# Side-chain swaps in a minibinder against an AbiEi antitoxin domain protein

The target is an AbiEi antitoxin C-terminal domain-containing protein from the DPANN group.

Target sequence: MKQTNLYQIKELALKSGRAVYSIQQLANLIKKPKSIAKVYSSRLVNKGLAKRILQGKISFIDDDFIIASQLIEPSYISLTSALLFHKLIQQMPANVECVTTKNSRRYKNAGIVYHKIPCSLFYGYEKYKNGPSYIFAADAEKALVDSVYLNSISKNSIGEMLSKLDKKKLEDYINRFKGRGKKKLVKALL

Starting binder: NQEEKELKAFKFFKKLGVDNDDDDDDGKLSPEELDEFEELLDEFEKIDPNALEKLHALYEEYKKQ

Computed backbone of the complex, before any changes:
């Protein structure tokens, strides 16, 4: 008995662990030319087996953190979204907040915001399993550091969070910053 | 007939932008057109599970004419 190619393609994607695919990435997954991958991309979305995130980008998993981690690369979830992930706050942010070395960008329809940071500050994140796929997220300490650096957190939240964090790790992260950014971080967190 | 069905499939390929190297050009069919295309492909795939790839190869030859 032969299954439809569409369901086989979704199964391949889930087995690979990657959820978000460009046309080229889909072509690579199915080992077909991009022209055929464009046909499959449209068919997958029409059948509800994938969700179109942007023109030329589909996801086989409808999960905001997975989509945000894989849509723009390199990136990791940070700021209030990572603070929520680590249970340092309880209120769901309006958007998934990420940092990237690429240009800052807001995707209103996807509910995702990317904040550019310098390559030298692109650290302090891990890969986490998330269902059949993965996310990249800042650890708790870097989520707070990024939040202060990018002016995305109120001061009245910082003190309680600090008591739950590894101060040595915070110091190590902050010491890799320079100039006014470092001074701001030292003042707020140390 | 099969020739008419093949030409209809070629029209859908063209509207999907399969000839365009721009990866962002992948969503030009309406939902109604996509359903129509899926029905057409289902007819071919009942006979040959590899029909999409064969139709694509025929389309590439058709374009040379």
């Amino acid at each position: 008995m032969k299954q439809t190619n569409l369901y086989q393609i979704k199964e391949l994607a889930l087995k690979s662990g990657r959820a978000v695919y460009s046309i080229q990435q889909l072509a690579n997954l199915i080992k077909k030319p991009k022209s055929i991958a464009k046909v499959y991309s449209s068919r997958l979305v029409n059948k509800g087996l994938a969700k179109r995130i942007l023109q030329g980008k589909i996801s086989f998993i409808d999960d905001d953190f997975i989509i945000a981690s894989q849509l723009i690369e390199p990136s990791y979830i940070s700021l209030t979204s990572a603070l929520l992930f680590h249970k340092l706050i309880q209120q769901m942010p309006a958007n998934v907040e990420c940092v990237t070395t690429k240009n800052s960008r807001r995707y209103k329809n996807a509910g995702i915001v990317y904040h550019k940071i310098p390559c030298s500050l692109f650290y302090g994140y891990e890969k986490y399993k998330n269902g059949p796929s993965y996310i990249f997220a800042a650890d708790a300490e870097k989520a707070l550091v990024d939040s202060v650096y990018l002016n995305s957190i109120s001061k009245n939240s910082i003190g309680e969070m600090l008591s739950k964090l590894d101060k040595k790790k915070l110091e190590d992260y902050i010491n890799r910053f320079k100039g006014r950014g470092k001074k701001k971080l030292v003042k707020a967190l140390l | 007939n099969q020739e008419e069905k093949e030409l209809k499939a070629f029209k859908f390929f063209k509207k999907l932008g399969v000839d365009n190297d721009d990866d962002d050009d992948d969503g030009k069919l309406s939902p109604e057109e996509l359903d129509e295309f899926e029905e057409l492909l289902d007819e071919f795939e009942k006979i040959d599970p590899n029909a999409l790839e064969k139709l694509h190869a025929l389309y590439e030859e058709y374009k040379k004419q």

All structures and binding effects described here are computed predictions, and none has been measured.

## 1. D22E

What happens when the binder's loop residue D22 is lengthened to glutamate?

The swap is predicted to be deleterious. In the parent, the starting design, D22 makes a backbone hydrogen bond to target K38, whereas the mutant cannot be placed reliably on the target. Since the charge is unchanged, the loop may depend on aspartate's shorter shape.

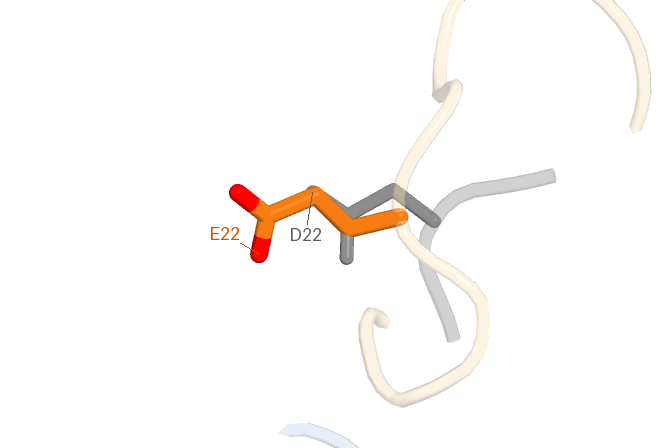
D22E, with no target residue near enough to draw; close-ups show old side chains in gray, new ones in orange and target residues in blue. Dashes in these pictures mark polar contacts in a single prediction; the text counts only contacts that most of the models share.

## 2. D23W

How does tryptophan fare at the next loop position?

This mutant is a poorer predicted binder, with no dependable binding geometry. Binder D23 rests against target I23 and forms a salt bridge with target K34. Tryptophan cannot supply that charge pair and may also crowd the loop, so D23 stays.

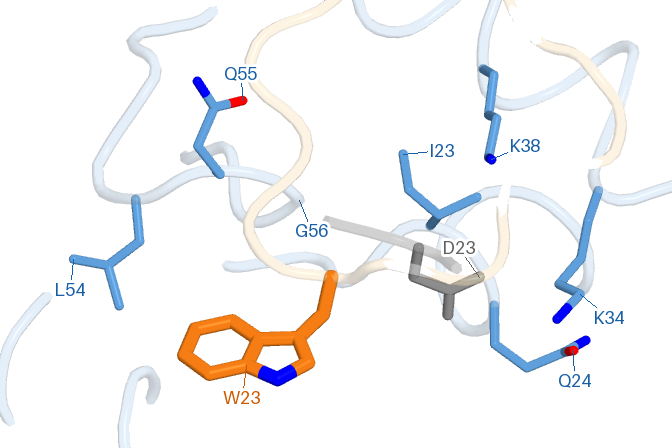
D23W laid onto the parent's pose, near target I23, K34, K38 and Q55.

## 3. L52V and H56Y

What follows from pairing L52V with H56Y in the binder's third helix?

The pair is predicted to be beneficial and becomes the parent. V52 keeps leucine's contacts with target V39 and Y40, while Y56, like histidine, lies against target S35 and I36 and hydrogen-bonds to S35. New hydrogen bonds join the binder's V18 backbone to target S35 and binder E53 to target Y40. The helix may seat better, though neither swap can be credited alone.

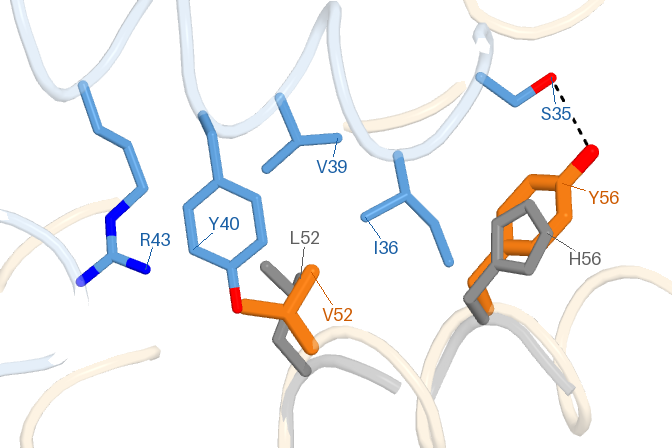
L52V and H56Y with target S35, I36, V39 and Y40.

## 4. E45R and V52A

How does the binder respond to E45R in its second helix together with V52A in its third?

It is expected to be a much weaker binder, and no trustworthy complex emerges. E45R replaces a salt bridge to target R43 with a like charge, and V52A trims the side chain that meets target V39 and Y40. Either could be responsible, and neither is kept.

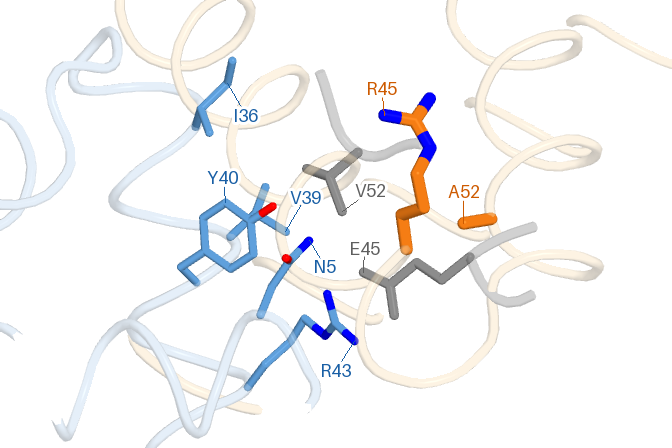
E45R and V52A laid onto the parent's pose, near target N5, V39, Y40 and R43.

## 5. L34K

What does a positive charge do at position 34 of the binder's second helix?

L34K is predicted to be helpful and is carried forward. Lysine touches target N46 as leucine does, but sits near the like charge of target R52, so its own contacts do not explain the gain. The benefit may lie in the binder's loop, where D22 gains a salt bridge to target K38, D23 a backbone hydrogen bond to target G56, and D24 contact with target Q55. Some packing elsewhere is lost.

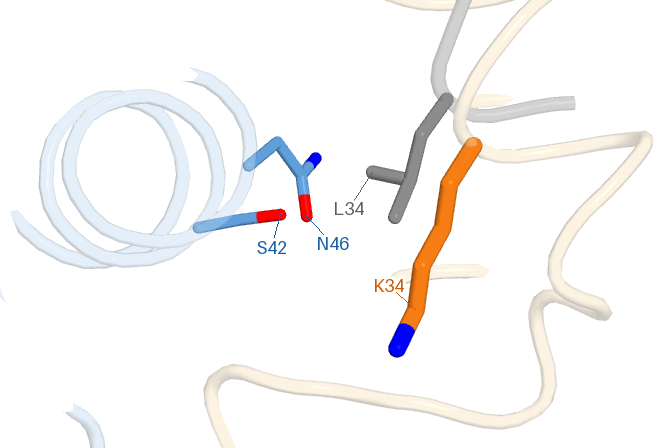
L34K beside target S42 and N46.

## 6. D24W and K34L

Suppose the binder's loop takes D24W while K34L restores leucine: what results?

The combination is predicted to be harmful, and the parent stands. W24 still touches target Q55 and L34 still touches target N46, but the loop loses hydrogen bonds to target G56 and the salt bridge from binder D26 to target R52. Undoing the previous gain could account for this, leaving tryptophan's role uncertain.

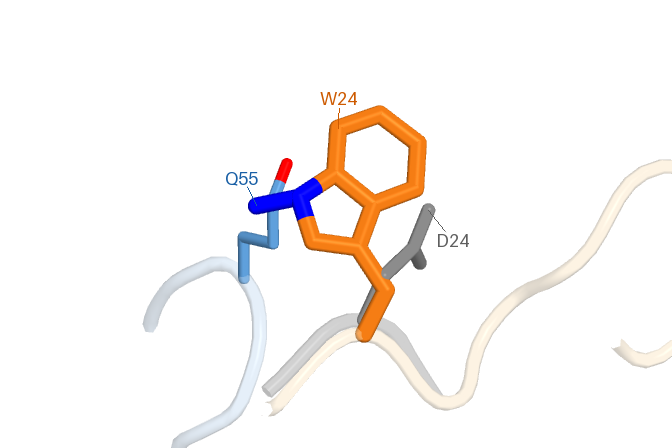
D24W beside target Q55.

## 7. V52A

What does V52A do by itself in the binder's third helix?

Alone, it is predicted to be strongly deleterious. Valine sits against target V39 and Y40, and with alanine the binder finds no reliable placement. Both leucine and valine serve here, which suggests that this hydrophobic patch needs more than a methyl group to cover it. This swap could suffice to explain mutant 4, so the effect of E45R remains unknown.

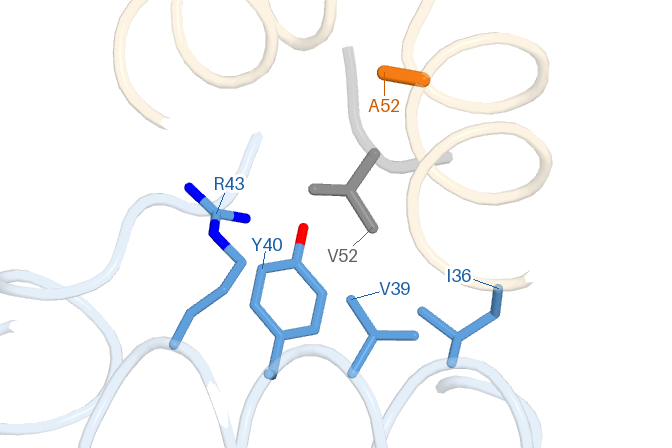
V52A with target I36, V39, Y40 and R43.

## 8. V18D and K34T

How do V18D in the binder's loop and K34T in its second helix compare with the parent?

Together they give a far poorer predicted binder. V18 lies against target S35 and makes a backbone hydrogen bond to it, but D18 holds no lasting contact. T34 only grazes target N46. Binder N20 and D22 also lose their backbone bonds to target K38, so a charge at 18 may unsettle the loop, although K34T could share the blame.

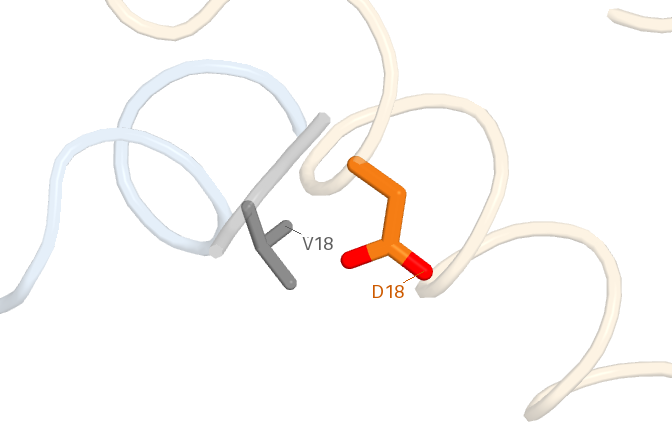
V18D with the parent laid onto the new pose and no target residue near enough to draw.

## 9. E38Y

What is the effect of an aromatic ring at position 38 of the binder's second helix?

A weaker binder is expected. Binder E38 forms salt bridges with target R43 and K47 and a hydrogen bond with target N46. Tyrosine stays against R43 and N46 and hydrogen-bonds to target S42, but this apparently does not repay the lost charge pairing.

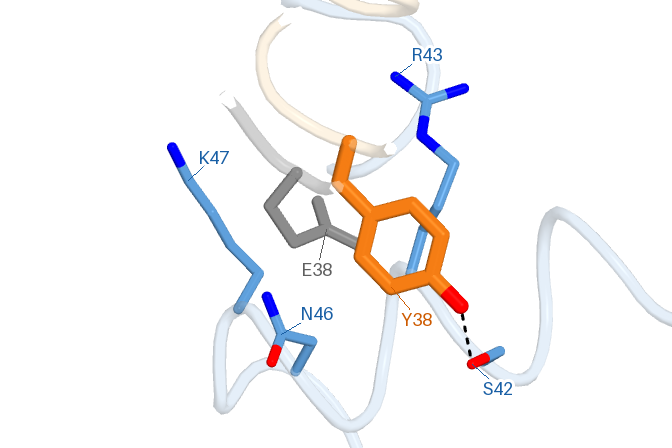
E38Y among target S42, R43, N46 and K47.

## 10. E38D

And if the same glutamate is shortened to aspartate?

E38D is predicted to be beneficial and joins the parent. Aspartate keeps the salt bridge to target R43 and the hydrogen bond to target N46, and still touches target K47 without bridging to it. Binder D35, F37 and E45 gain contacts with target N46, V39 and N5, respectively, while a few others lapse. A shorter acid may let the helix settle closer.

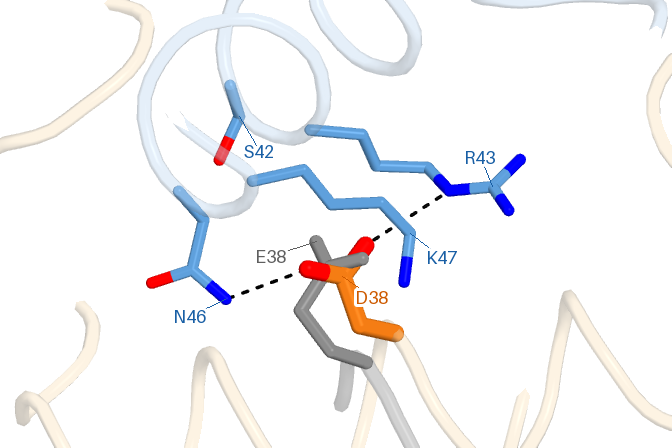
E38D among target S42, R43, N46 and K47.

## 11. D25G

What comes of removing the side chain of the binder's loop residue D25?

The swap is predicted to be neutral and is not adopted. D25 touches target I23 and K38, hydrogen-bonds to target S41 and pairs with target R52, whereas glycine only brushes this surface. A new salt bridge from binder D21 to target K34 may compensate, or the exposed polar contacts of D25 may be worth little.

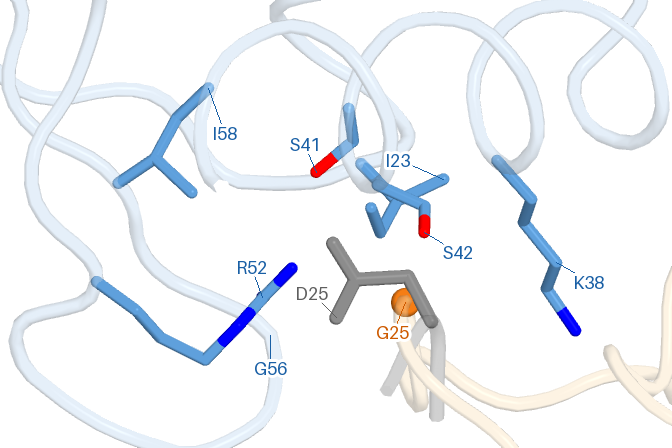
D25G with target I23, K38, S41 and R52.

## 12. N20W and D23I

How does the binder's loop take two hydrophobic swaps, N20W and D23I?

The mutant is a poorer predicted binder. W20 retains the backbone hydrogen bond to target K38. Binder I23 reaches target K38 and Q55 but gives up aspartate's salt bridge to target K34. As in mutant 2, losing the acid at 23 is a plausible cause, though N20W may contribute.

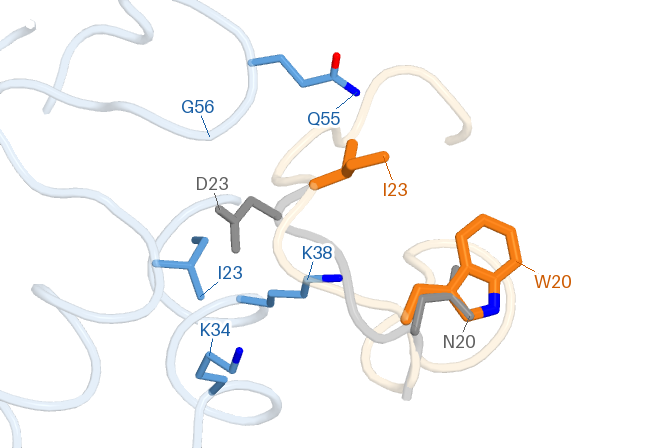
D23I and N20W near target I23, K34, K38 and Q55.

## 13. K46E

Does reversing a charge with K46E, in the binder's second helix, change the outcome?

It is predicted to be harmless but brings no gain, so the parent is retained. Neither side chain makes a persistent contact with the target. Extra negative charge seems to offer little without a partner, even against this basic site.

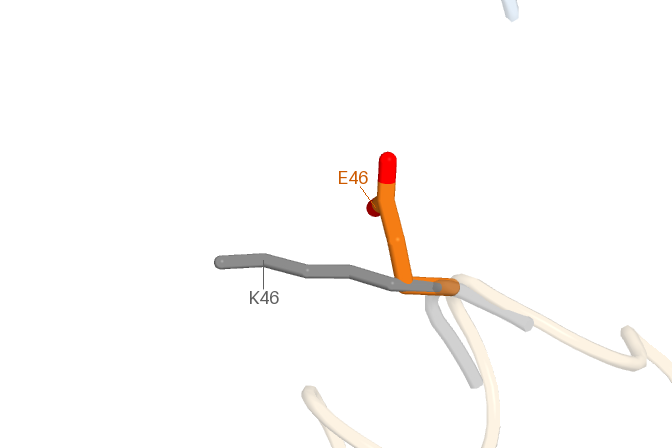
K46E, with no target residue near enough to draw.

## 14. V18L and D38E

What if the binder's loop takes V18L while D38E restores the longer acid?

This pair is predicted to be deleterious. L18 keeps its hold on target S35 and adds target V39, and E38 regains the salt bridge to target K47. However, binder L16, D25 and D26 lose packing against target V39, K38 and R52, respectively. Reversing the favorable E38D may explain the decline, and V18L cannot be judged separately.

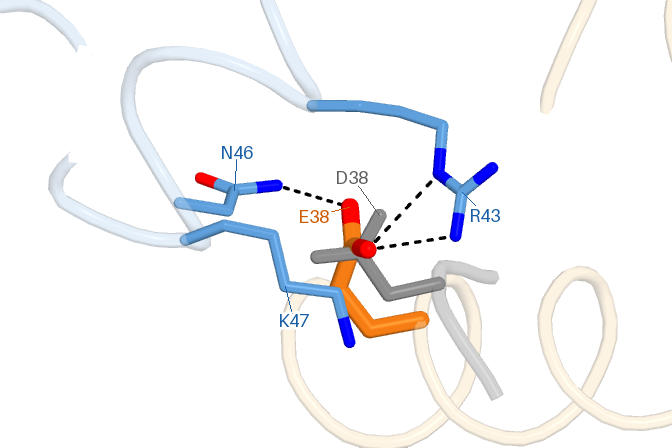
D38E with target R43, N46 and K47.

## 15. E3T

What does E3T do near the start of the binder's first helix?

The prediction is neutral, and E3 stays. Neither glutamate nor threonine engages the target steadily. A backbone hydrogen bond appears between binder D23 and target G56 without shifting the outcome.

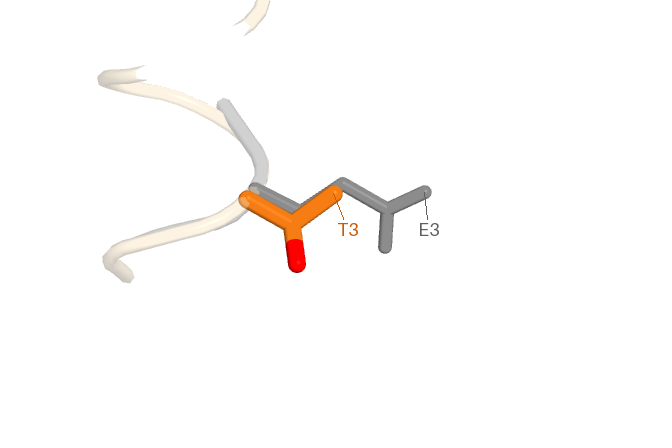
E3T, with no target residue near enough to draw.

## 16. N20E and D25A

How does the binder fare when its loop gains one acid through N20E and loses another through D25A?

It is expected to bind about as well as the parent, which is kept. E20 preserves the backbone hydrogen bond to target K38, an interaction that needs no particular side chain. A25 touches K38 but loses the polar links to target S41 and R52. Together with D25G, this suggests that the acid at 25 is dispensable.

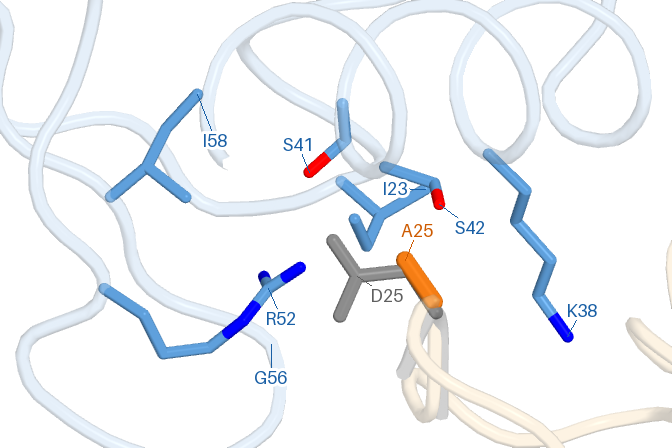
D25A with target I23, K38, S41 and R52.

## 17. K34Q and D38K

What follows from K34Q and D38K, both in the binder's second helix?

The swaps are predicted to be very harmful. Q34 removes the like charge near target R52 but scarcely reaches target N46. Lysine at binder position 38 loses the salt bridge to target R43 and the hydrogen bond to N46, and brings a positive charge close to target K47. Repulsion is a likely cause, although D38K is not tested alone.

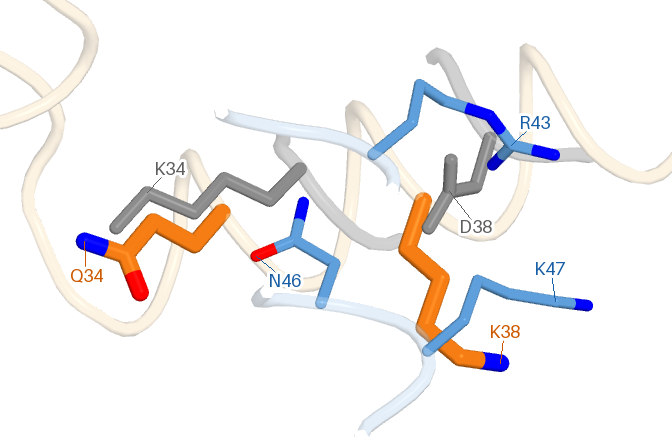
D38K and K34Q with target R43, N46 and K47.

## 18. K34Q and Y56F

What if K34Q is instead paired with Y56F in the binder's third helix?

The result is a poorer predicted binder. F56 still lies against target S35 and I36 but lacks the hydroxyl that hydrogen-bonds to S35, and binder V18 loses its backbone bond to that serine too. Q34 only skims target S42 and N46. The missing hydroxyl, the missing lysine or both may be responsible.

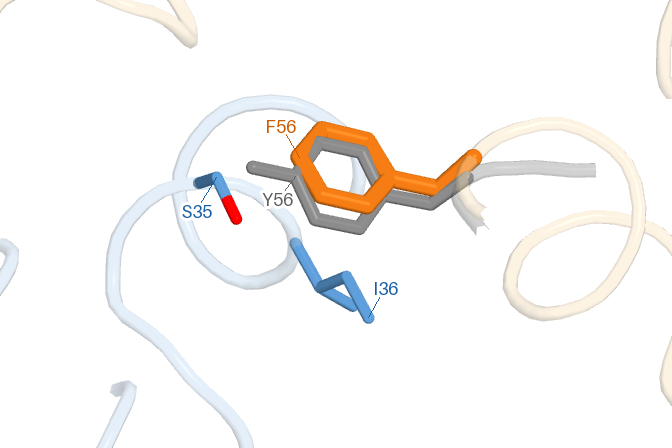
Y56F beside target S35 and I36.

## What this target wants from a binder

The best design is mutant 10, which carries L34K, E38D, L52V and H56Y. It is a far better predicted binder than the start, and its interface is modelled with confidence.

Final binder: NQEEKELKAFKFFKKLGVDNDDDDDDGKLSPEEKDEFDELLDEFEKIDPNAVEKLYALYEEYKKQ

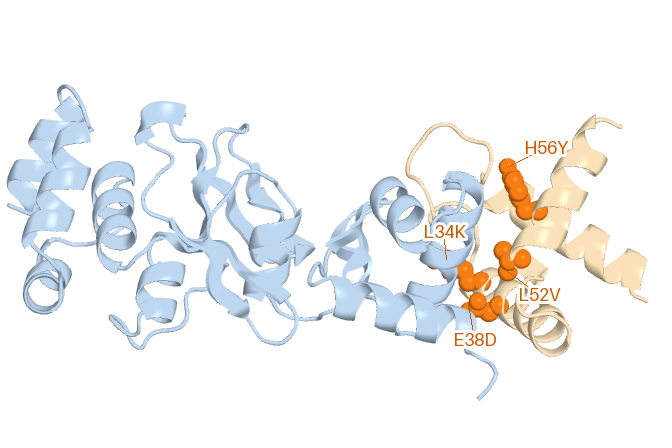
The final complex, with the target pale blue, the binder pale orange and side chains that differ from the start as orange spheres.

The predictions favor hydrophobic cover for target V39 and Y40, surrounded by acids that meet the target's lysines and arginines. Binder F13, L16, F37 and V52 provide that cover, and position 52 needs more bulk than alanine. Nearby, the favored design holds target S35 with V18 and with Y56, which can both pack and hydrogen-bond.

In the binder's second helix, D38, D42 and E45 pair with target R43. Position 38 does best with aspartate, then glutamate, and worse with tyrosine. Lysine is favored over leucine at binder position 34, for unclear reasons. In the loop, the predictions favor aspartates at 22 and 23, facing target K38 and K34, while binder position 25 tolerates small neutral residues.

The predictions argue against lengthening binder D22, replacing D23 with a bulky hydrophobe or shrinking V52. On the less certain evidence of paired swaps, they also discourage an acid at binder position 18, a positive charge at 38 and loss of the hydroxyl at 56.